Target, bacterial dihydropteroate synthase: MTRTKIMGILNVTPDSFSDGGKYNTVESAVQRAEEMIAEGVDIIDIGGISTRPGYEEITVDEEMQRVIPVVKALTKLDVKLSVDTYRSEVAEAVMDLGVEMINDQWAGIYDERIFDVVAKYHGEIVFDA

Starting nanobody, numbered sequentially along the chain: QVQLVESGGGLVQAGGSLRLSCAASGSLFSGNAFGWYRQAPGKQRELVAAINSSDFKLYADSVKGRFTISRDNAKNTVYLQMNSLKPGDTAVYYCNLKSAREGGFGDYWGQGTQVTVSS

This is the structural model for those sequences.
């Protein structure tokens, strides 16, 4: 039986990206990711929005603006990445950058196309809270 | 193997209320997403309400404000409270459980329960 893998949660916030401090937010995300790796985290789960569809939901483009710069910076680290999204367009964009896992707390109920995307990239999908 | 059993359907007058239950057997309840779907005669099955693994909720526009999904983890049961029912809510209602577990993706459906709303 293999050791249980530890997932670290990295929530990105819009305030640093919206007010011109975006490189500082990415730098802070990288620093936090490096701390998680040192603490023994196996997978970093990056999330840019609430999983509550229809609750003051941001656009796909806004979600991508939050997560993609962080994903690009973190793919340089020796750690497995997961992105917490329920939208297939976001899943495709981040998997094209090398993300191996999608955490979809809606299990495809929101956007069933997410399964086709994950299969296309031979990735993993989880439904963790 | 997960089994889903819906109950609580029936005949009700317009404006009335019903509470549907979906009891899940087996050990696969927490960390799962549940949906209530309905299918009226001659129509495609449509999502009515869903609850995700974090207990956030989604509703079809046609039922917002009238229907409430909830779950009771101790009873392995998901509920759909249906208030202010309209004749257009007449359908067979199905419970759906989606689970990602060791060994792959699970997509489980109940047999359905009939809801009939008379004018």
């Amino acid at each position: 039986m293999t050791r249980t893998k530890i997932m670290g949660i990295l929530n990105v916030t819009p305030d640093s990206f919206s007010d011109g401090g975006k490189y500082n937010t990415v730098e802070s995300a990288v620093q936090r990711a490096e701390e998680m790796i040192a603490e023994g985290v196996d997978i970093i789960d990056i999330g840019g929005i609430s999983t509550r569809p229809g609750y003051e939901e941001i656009t796909v483009d806004e979600e991508m603006q939050r997560v993609i710069p962080v994903v690009k910076a973190l793919t340089k680290l020796d750690v497995k990445l997961s992105v917490d999204t329920y939208r297939s367009e976001v899943a495709e964009a981040v998997m094209d950058l090398g993300v191996e896992m999608i955490n979809d707390q809606w299990a495809g109920i929101y956007d069933e196309r997410i399964f086709d995307v994950v299969a296309k990239y031979h990735g993993e999908i989880v439904f963790d809270a | 193997q997960v089994q889903l059993v819906e109950s609580g359907g029936g005949l009700v007058q317009a404006g009335g209320s019903l509470r549907l239950s979906c009891a899940a057997s087996g050990s696969l309840f927490s960390g799962n997403a549940f949906g209530w779907y309905r299918q009226a005669p001659g129509k495609q099955r449509e999502l009515v309400a869903a609850i995700n693994s974090s207990d956030f909720k989604l509703y079809a526009d046609s039922v917002k404000g009238r229907f409430t999904i909830s779950r009771d983890n101790a009873k392995n049961t998901v509920y759909l409270q249906m208030n202010s029912l309209k004749p257009g809510d007449t359908a067979v209602y199905y419970c759906n459980l989606k689970s990602a577990r060791e060994g792959g993706f699970g997509d489980y459906w109940g047999q359905g329960t009939q809801v009939t709303v008379s004018s």

All structures here are models, and each gain, loss or preservation of binding is computed rather than measured.

## Variant 1

A33L/S99R leaves predicted affinity about level. In CDR1, A33 only grazes the target loop around W106, whereas the longer leucine rests against target W106, I109 and F127. Binder A50, however, loses its packing with target I109, so one hydrophobic contact may simply replace another. In CDR3, R99 stays as peripheral as the serine was. The starting design remains the reference.

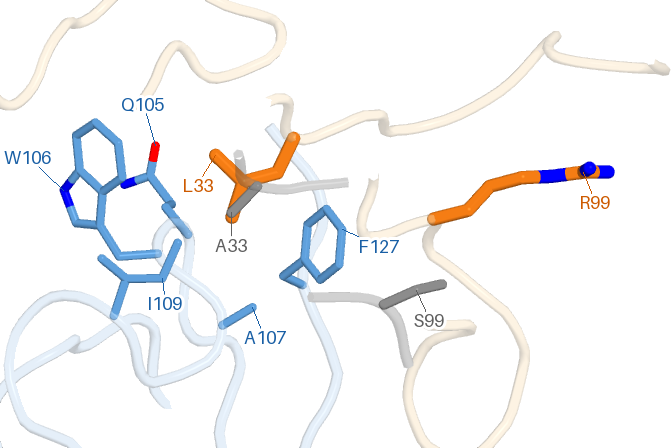
A33L/S99R beside target Q105, W106, A107, I109 and F127, with old side chains in gray, new ones in orange and target residues in blue. Dashes in these pictures mark polar contacts in a single prediction; the text follows the consensus of the predictions, so the two can differ.

## Variant 2

F34A/N52H/S54N is predicted to bind more weakly. In the reference's CDR2, N52 lies against target Q105 and W106, and S54 hydrogen-bonds to Q105. Both replacements are larger, while F34A removes a CDR1 ring that has little target contact and may support the fold. The variant cannot be placed reliably on the target, so these possible causes remain unresolved.

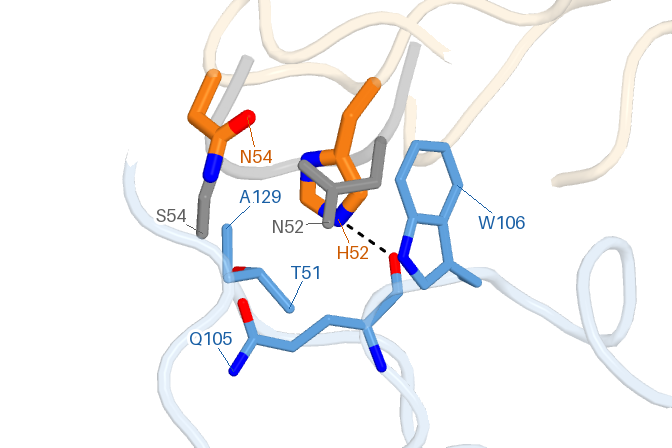
N52H and S54N near target T51, Q105, W106 and A129.

## Variant 3

With N52Y/K57V/S99V, computed binding goes down sharply, and the binding mode becomes uncertain. Binder K57 and S99 only skim the target, which makes N52Y the likeliest cause: a tyrosine ring may not fit where the compact asparagine meets target Q105 and W106.

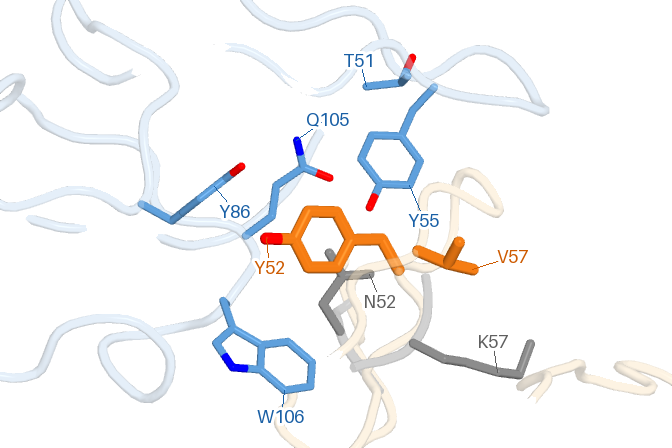
N52Y and K57V with target T51, Y55, Y86, Q105 and W106.

## Variant 4

N52Y/A100M ranks far lower, again without a dependable model of the complex. A100M lengthens a CDR3 side chain that sits against target F127 and could add crowding. Still, the same result with different accompanying edits strengthens the suspicion that tyrosine is poorly suited to binder position 52.

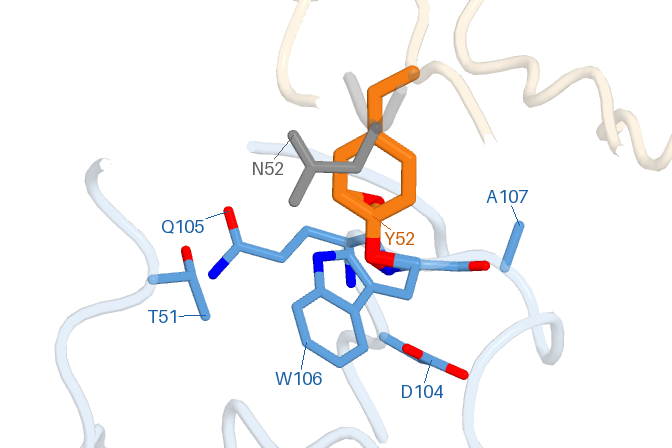
N52Y among target T51, D104, Q105, W106 and A107.

## Variant 5

Predicted affinity rises with F56E/S99T/A100V, which becomes the reference. In CDR2, F56 lies against target T51 and R52, whereas E56 contacts T51 and W106. A flexible, charged side chain may suit this partly polar site better than a phenyl ring, although no salt bridge to R52 is seen.

In CDR3, T99 has no persistent contact, and V100 trades alanine's packing against target F127 for a light touch on the strand residues I125 and V126. Binder K98 also loses its packing with target I109. These contacts do not clearly account for the gain.

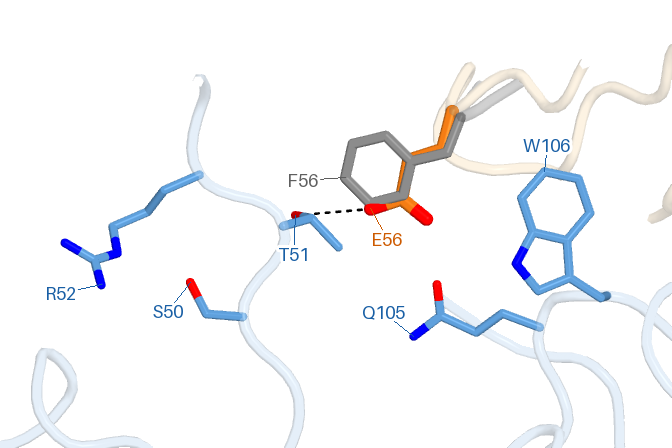
F56E beside target S50, T51, R52, Q105 and W106.

## Variant 6

S54G/K98R/F105P is predicted to bind more tightly, and all three edits are carried forward. In the reference, K98 of CDR3 contacts target A107 and F115 and forms a salt bridge with the helix residue E112. Arginine keeps that bridge, lies along A107 and I109, and hydrogen-bonds to the A107 backbone. Its broad guanidinium group is well suited to serving several polar partners at once.

Binder position 105 shifts from target F115 to F127, whose ring offers proline a flat nonpolar surface. Position 54 is marginal as either serine or glycine, but beside it binder S53 gains hydrogen bonds to the backbones of target Q105 and F127, and binder N52 regains Q105. Glycine may let CDR2 settle more closely, though no edit is tested alone.

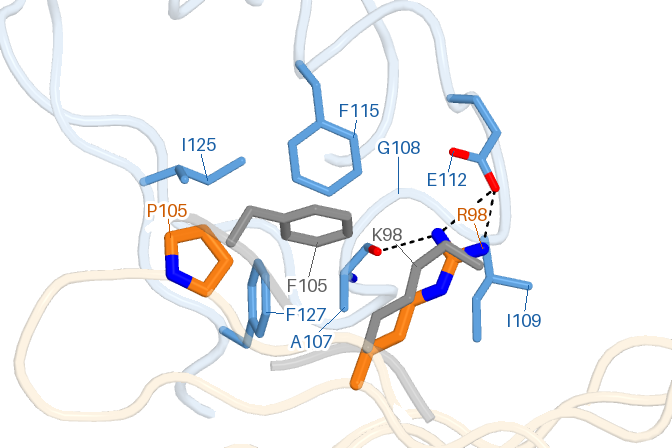
K98R and F105P with target A107, G108, I109, E112, F115, I125 and F127.

## Variant 7

I51F/E56K ranks lower than the reference. The charge reversal at binder position 56 keeps the contact with target W106 but gives up T51, and it may be unfavorable near the positive target R52. The bulkier F51 makes only glancing contacts, while its neighbor A50 loses its packing with target W106, suggesting a disturbed CDR2.

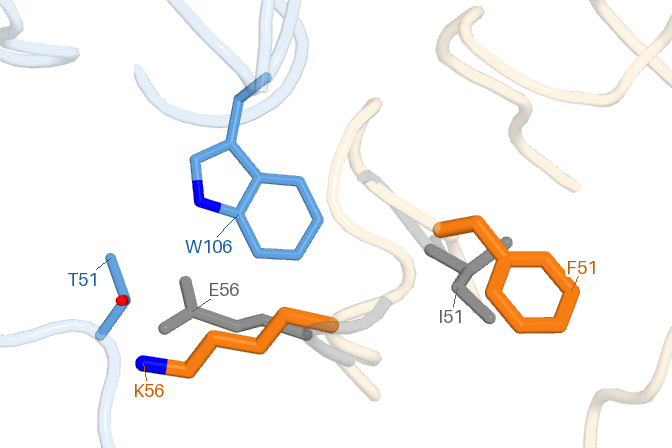
E56K and I51F near target T51 and W106.

## Variant 8

Predicted affinity falls steeply with A33T/S53G/T99D. Binder S53 hydrogen-bonds to the backbones of target Q105 and F127, whereas G53 holds no lasting contact. Glycine lacks the hydroxyl and may also leave the loop too mobile. D99 makes no steady contact either, and binder N52, R98 and V100 each lose some packing. New contacts from binder T33 to target W106 and I109, and from binder L58 to target Y110, evidently do not compensate.

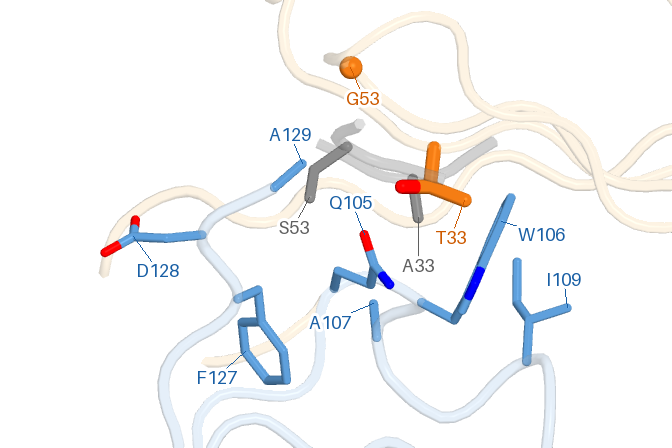
A33T and S53G with target Q105, W106, A107, I109, F127, D128 and A129.

## Variant 9

F34S/S53A/R98Y is predicted to bind much more weakly. Y98 still lies against target A107 and I109, but the salt bridge to E112 and the hydrogen bond to A107 are gone. A53 loses the serine's hydrogen bonds and only brushes target Q105 and A129. Weakening the polar anchors of CDR2 and CDR3 together is a plausible explanation. S34, like the phenylalanine, hardly reaches the target, so any effect of that edit is probably indirect.

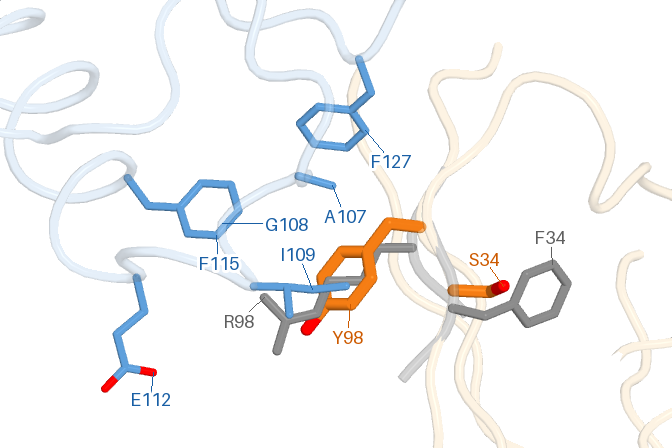
R98Y and F34S with target A107, G108, I109, E112, F115 and F127.

## Variant 10

For N52V/G54D/L58E, computed binding goes down by a wide margin, and no trustworthy complex emerges. All three edits fall in CDR2. Valine removes the amide beside target Q105 and W106, aspartate restricts the backbone at position 54, and glutamate replaces a leucine lying against W106. The added negative charge may also be unwelcome on an acidic target.

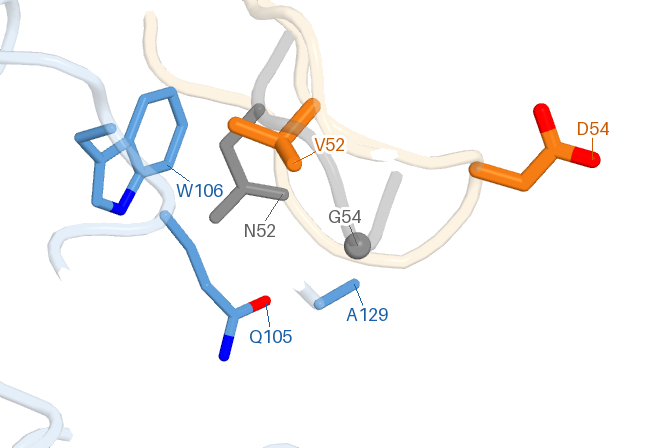
N52V and G54D near target Q105, W106 and A129, with the variant laid onto the reference's pose.

## Variant 11

N52W/G54Y/P105F ranks far below the reference, and its position on the target is unresolved. P105F gives up the proline against target F127, but it restores a residue that earlier references accommodated. The large rings introduced into CDR2, beside target Q105, W106 and A129, are therefore the more probable cause.

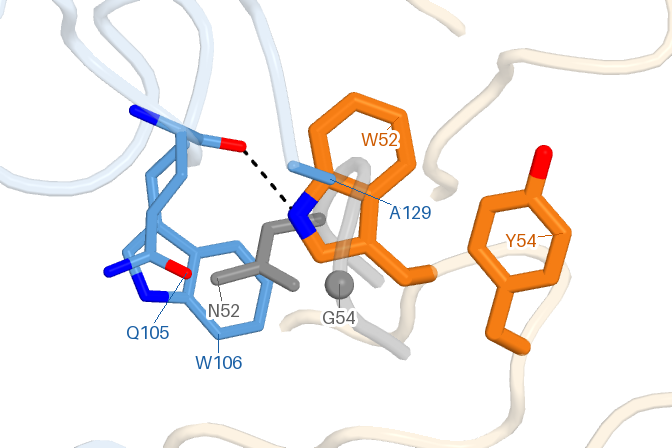
N52W and G54Y beside target Q105, W106 and A129.

## Variant 12

G31D/S53D/R98L brings a large fall in predicted affinity, with no reliable binding mode. Leucine cannot reproduce the salt bridge from binder R98 to target E112 or its hydrogen bond to the A107 backbone. The aspartates, in CDR1 and CDR2, add negative charge near target D128 and may be repelled by it.

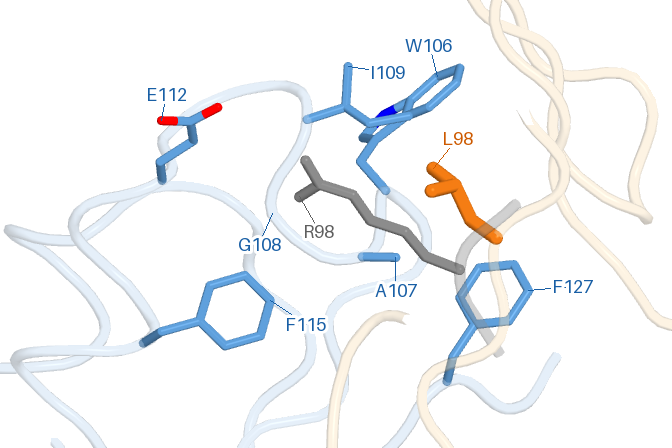
R98L among target W106, A107, G108, I109, E112, F115 and F127.

## Variant 13

Computed binding goes down with G31F/I51V/S53L. L53 keeps the main-chain hydrogen bond to target Q105 and exchanges the serine's bond to F127 for packing against F127, D128 and A129. F31 loses the glycine's faint contact with target F127 and D128, and V51 remains marginal. The contacts do not reveal whether the cost lies in the exchange at position 53 or in altered loop shape.

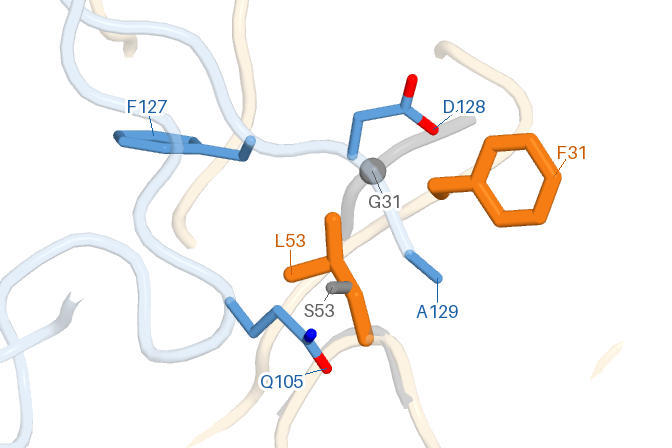
S53L and G31F with target Q105, F127, D128 and A129.

## Variant 14

G31A/G35Y/L58I is predicted to bind far more weakly and cannot be positioned with confidence. Binder G35 sits at the edge of contact with target I109, where a tyrosine could obstruct the approach. G31A removes another CDR1 glycine, and L58I moves a branch point in the side chain facing target W106. G35Y is the most drastic edit, but its effect is not isolated.

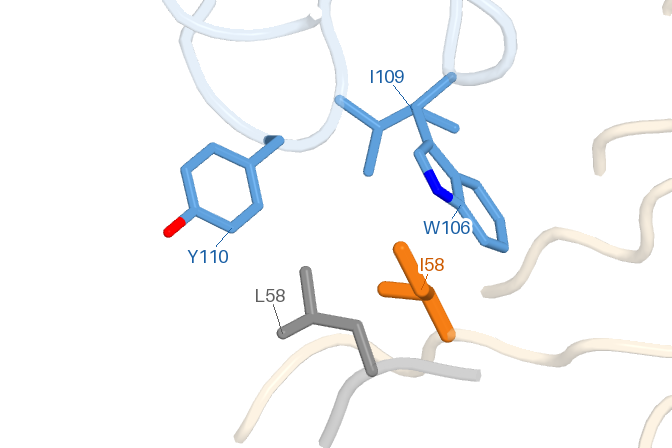
L58I beside target W106, I109 and Y110.

## Variant 15

S53V/L58K ranks higher and becomes the reference. V53 retains the main-chain hydrogen bond to target Q105 and, in place of the serine's bond to F127, nestles against Q105, F127, D128 and A129. Leucine made similar contacts in a lower-ranking variant, so valine's compact shape may matter, or the accompanying edits may explain the difference.

K58 preserves the contact that L58 made with target W106 and extends to Y110. Lysine's long aliphatic stem and terminal charge both suit aromatic surfaces. The gain belongs to the pair of edits.

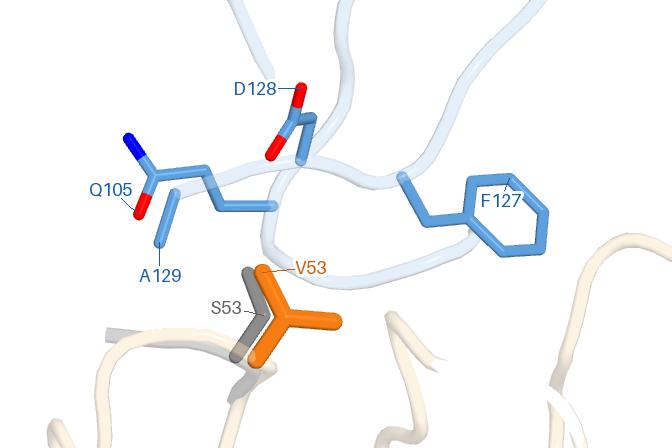
S53V with target Q105, F127, D128 and A129.

## Final design

The best design overall is variant 15: QVQLVESGGGLVQAGGSLRLSCAASGSLFSGNAFGWYRQAPGKQRELVAAINVGDEKKYADSVKGRFTISRDNAKNTVYLQMNSLKPGDTAVYYCNLRTVREGGPGDYWGQGTQVTVSS

It carries S53V/S54G/F56E/L58K/K98R/S99T/A100V/F105P and is predicted to bind far more tightly than the starting nanobody, with moderate confidence in the modelled interface.

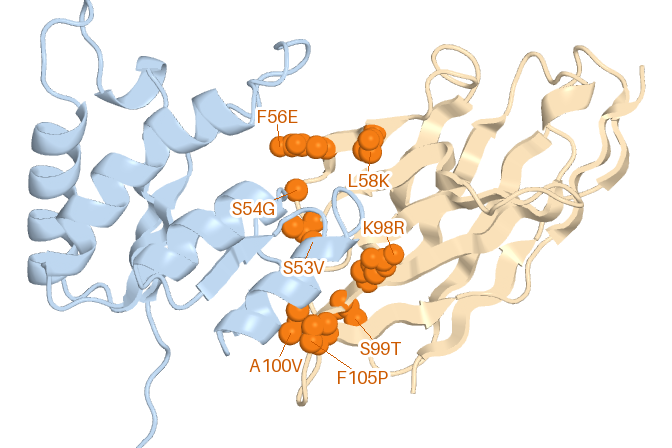
The final complex, with the target in pale blue, the binder in pale orange and side chains that differ from the start as orange spheres.

## What the predictions favor

The interface centers on the target loop from Q105 to Y110 and the surface around F127. Target W106 and I109 are covered by the binder's framework L47 and CDR2 A50, with N52 against Q105 and W106. The predictions favor keeping that asparagine: every variant replacing it ranks lower, although each also carries other edits.

Elsewhere in CDR2, they favor a compact residue at 53 that keeps the main-chain bond to target Q105, with valine in the best design and glycine following at 54. Glutamate at 56 and lysine at 58 supply flexible side chains against target W106, also reaching T51 and Y110 respectively. In CDR3, they favor arginine at 98 to engage target E112 and the A107 backbone. Modest nonpolar residues, V100 and P105, cover target V126, F127 and F115.

The predictions argue against large rings at binder positions 52 and 54, loss of the positive charge at 98, and glycine, alanine or aspartate at 53. More tentatively, they disfavor lysine at 56, removal of F34, and replacement of the glycines at 31 and 35.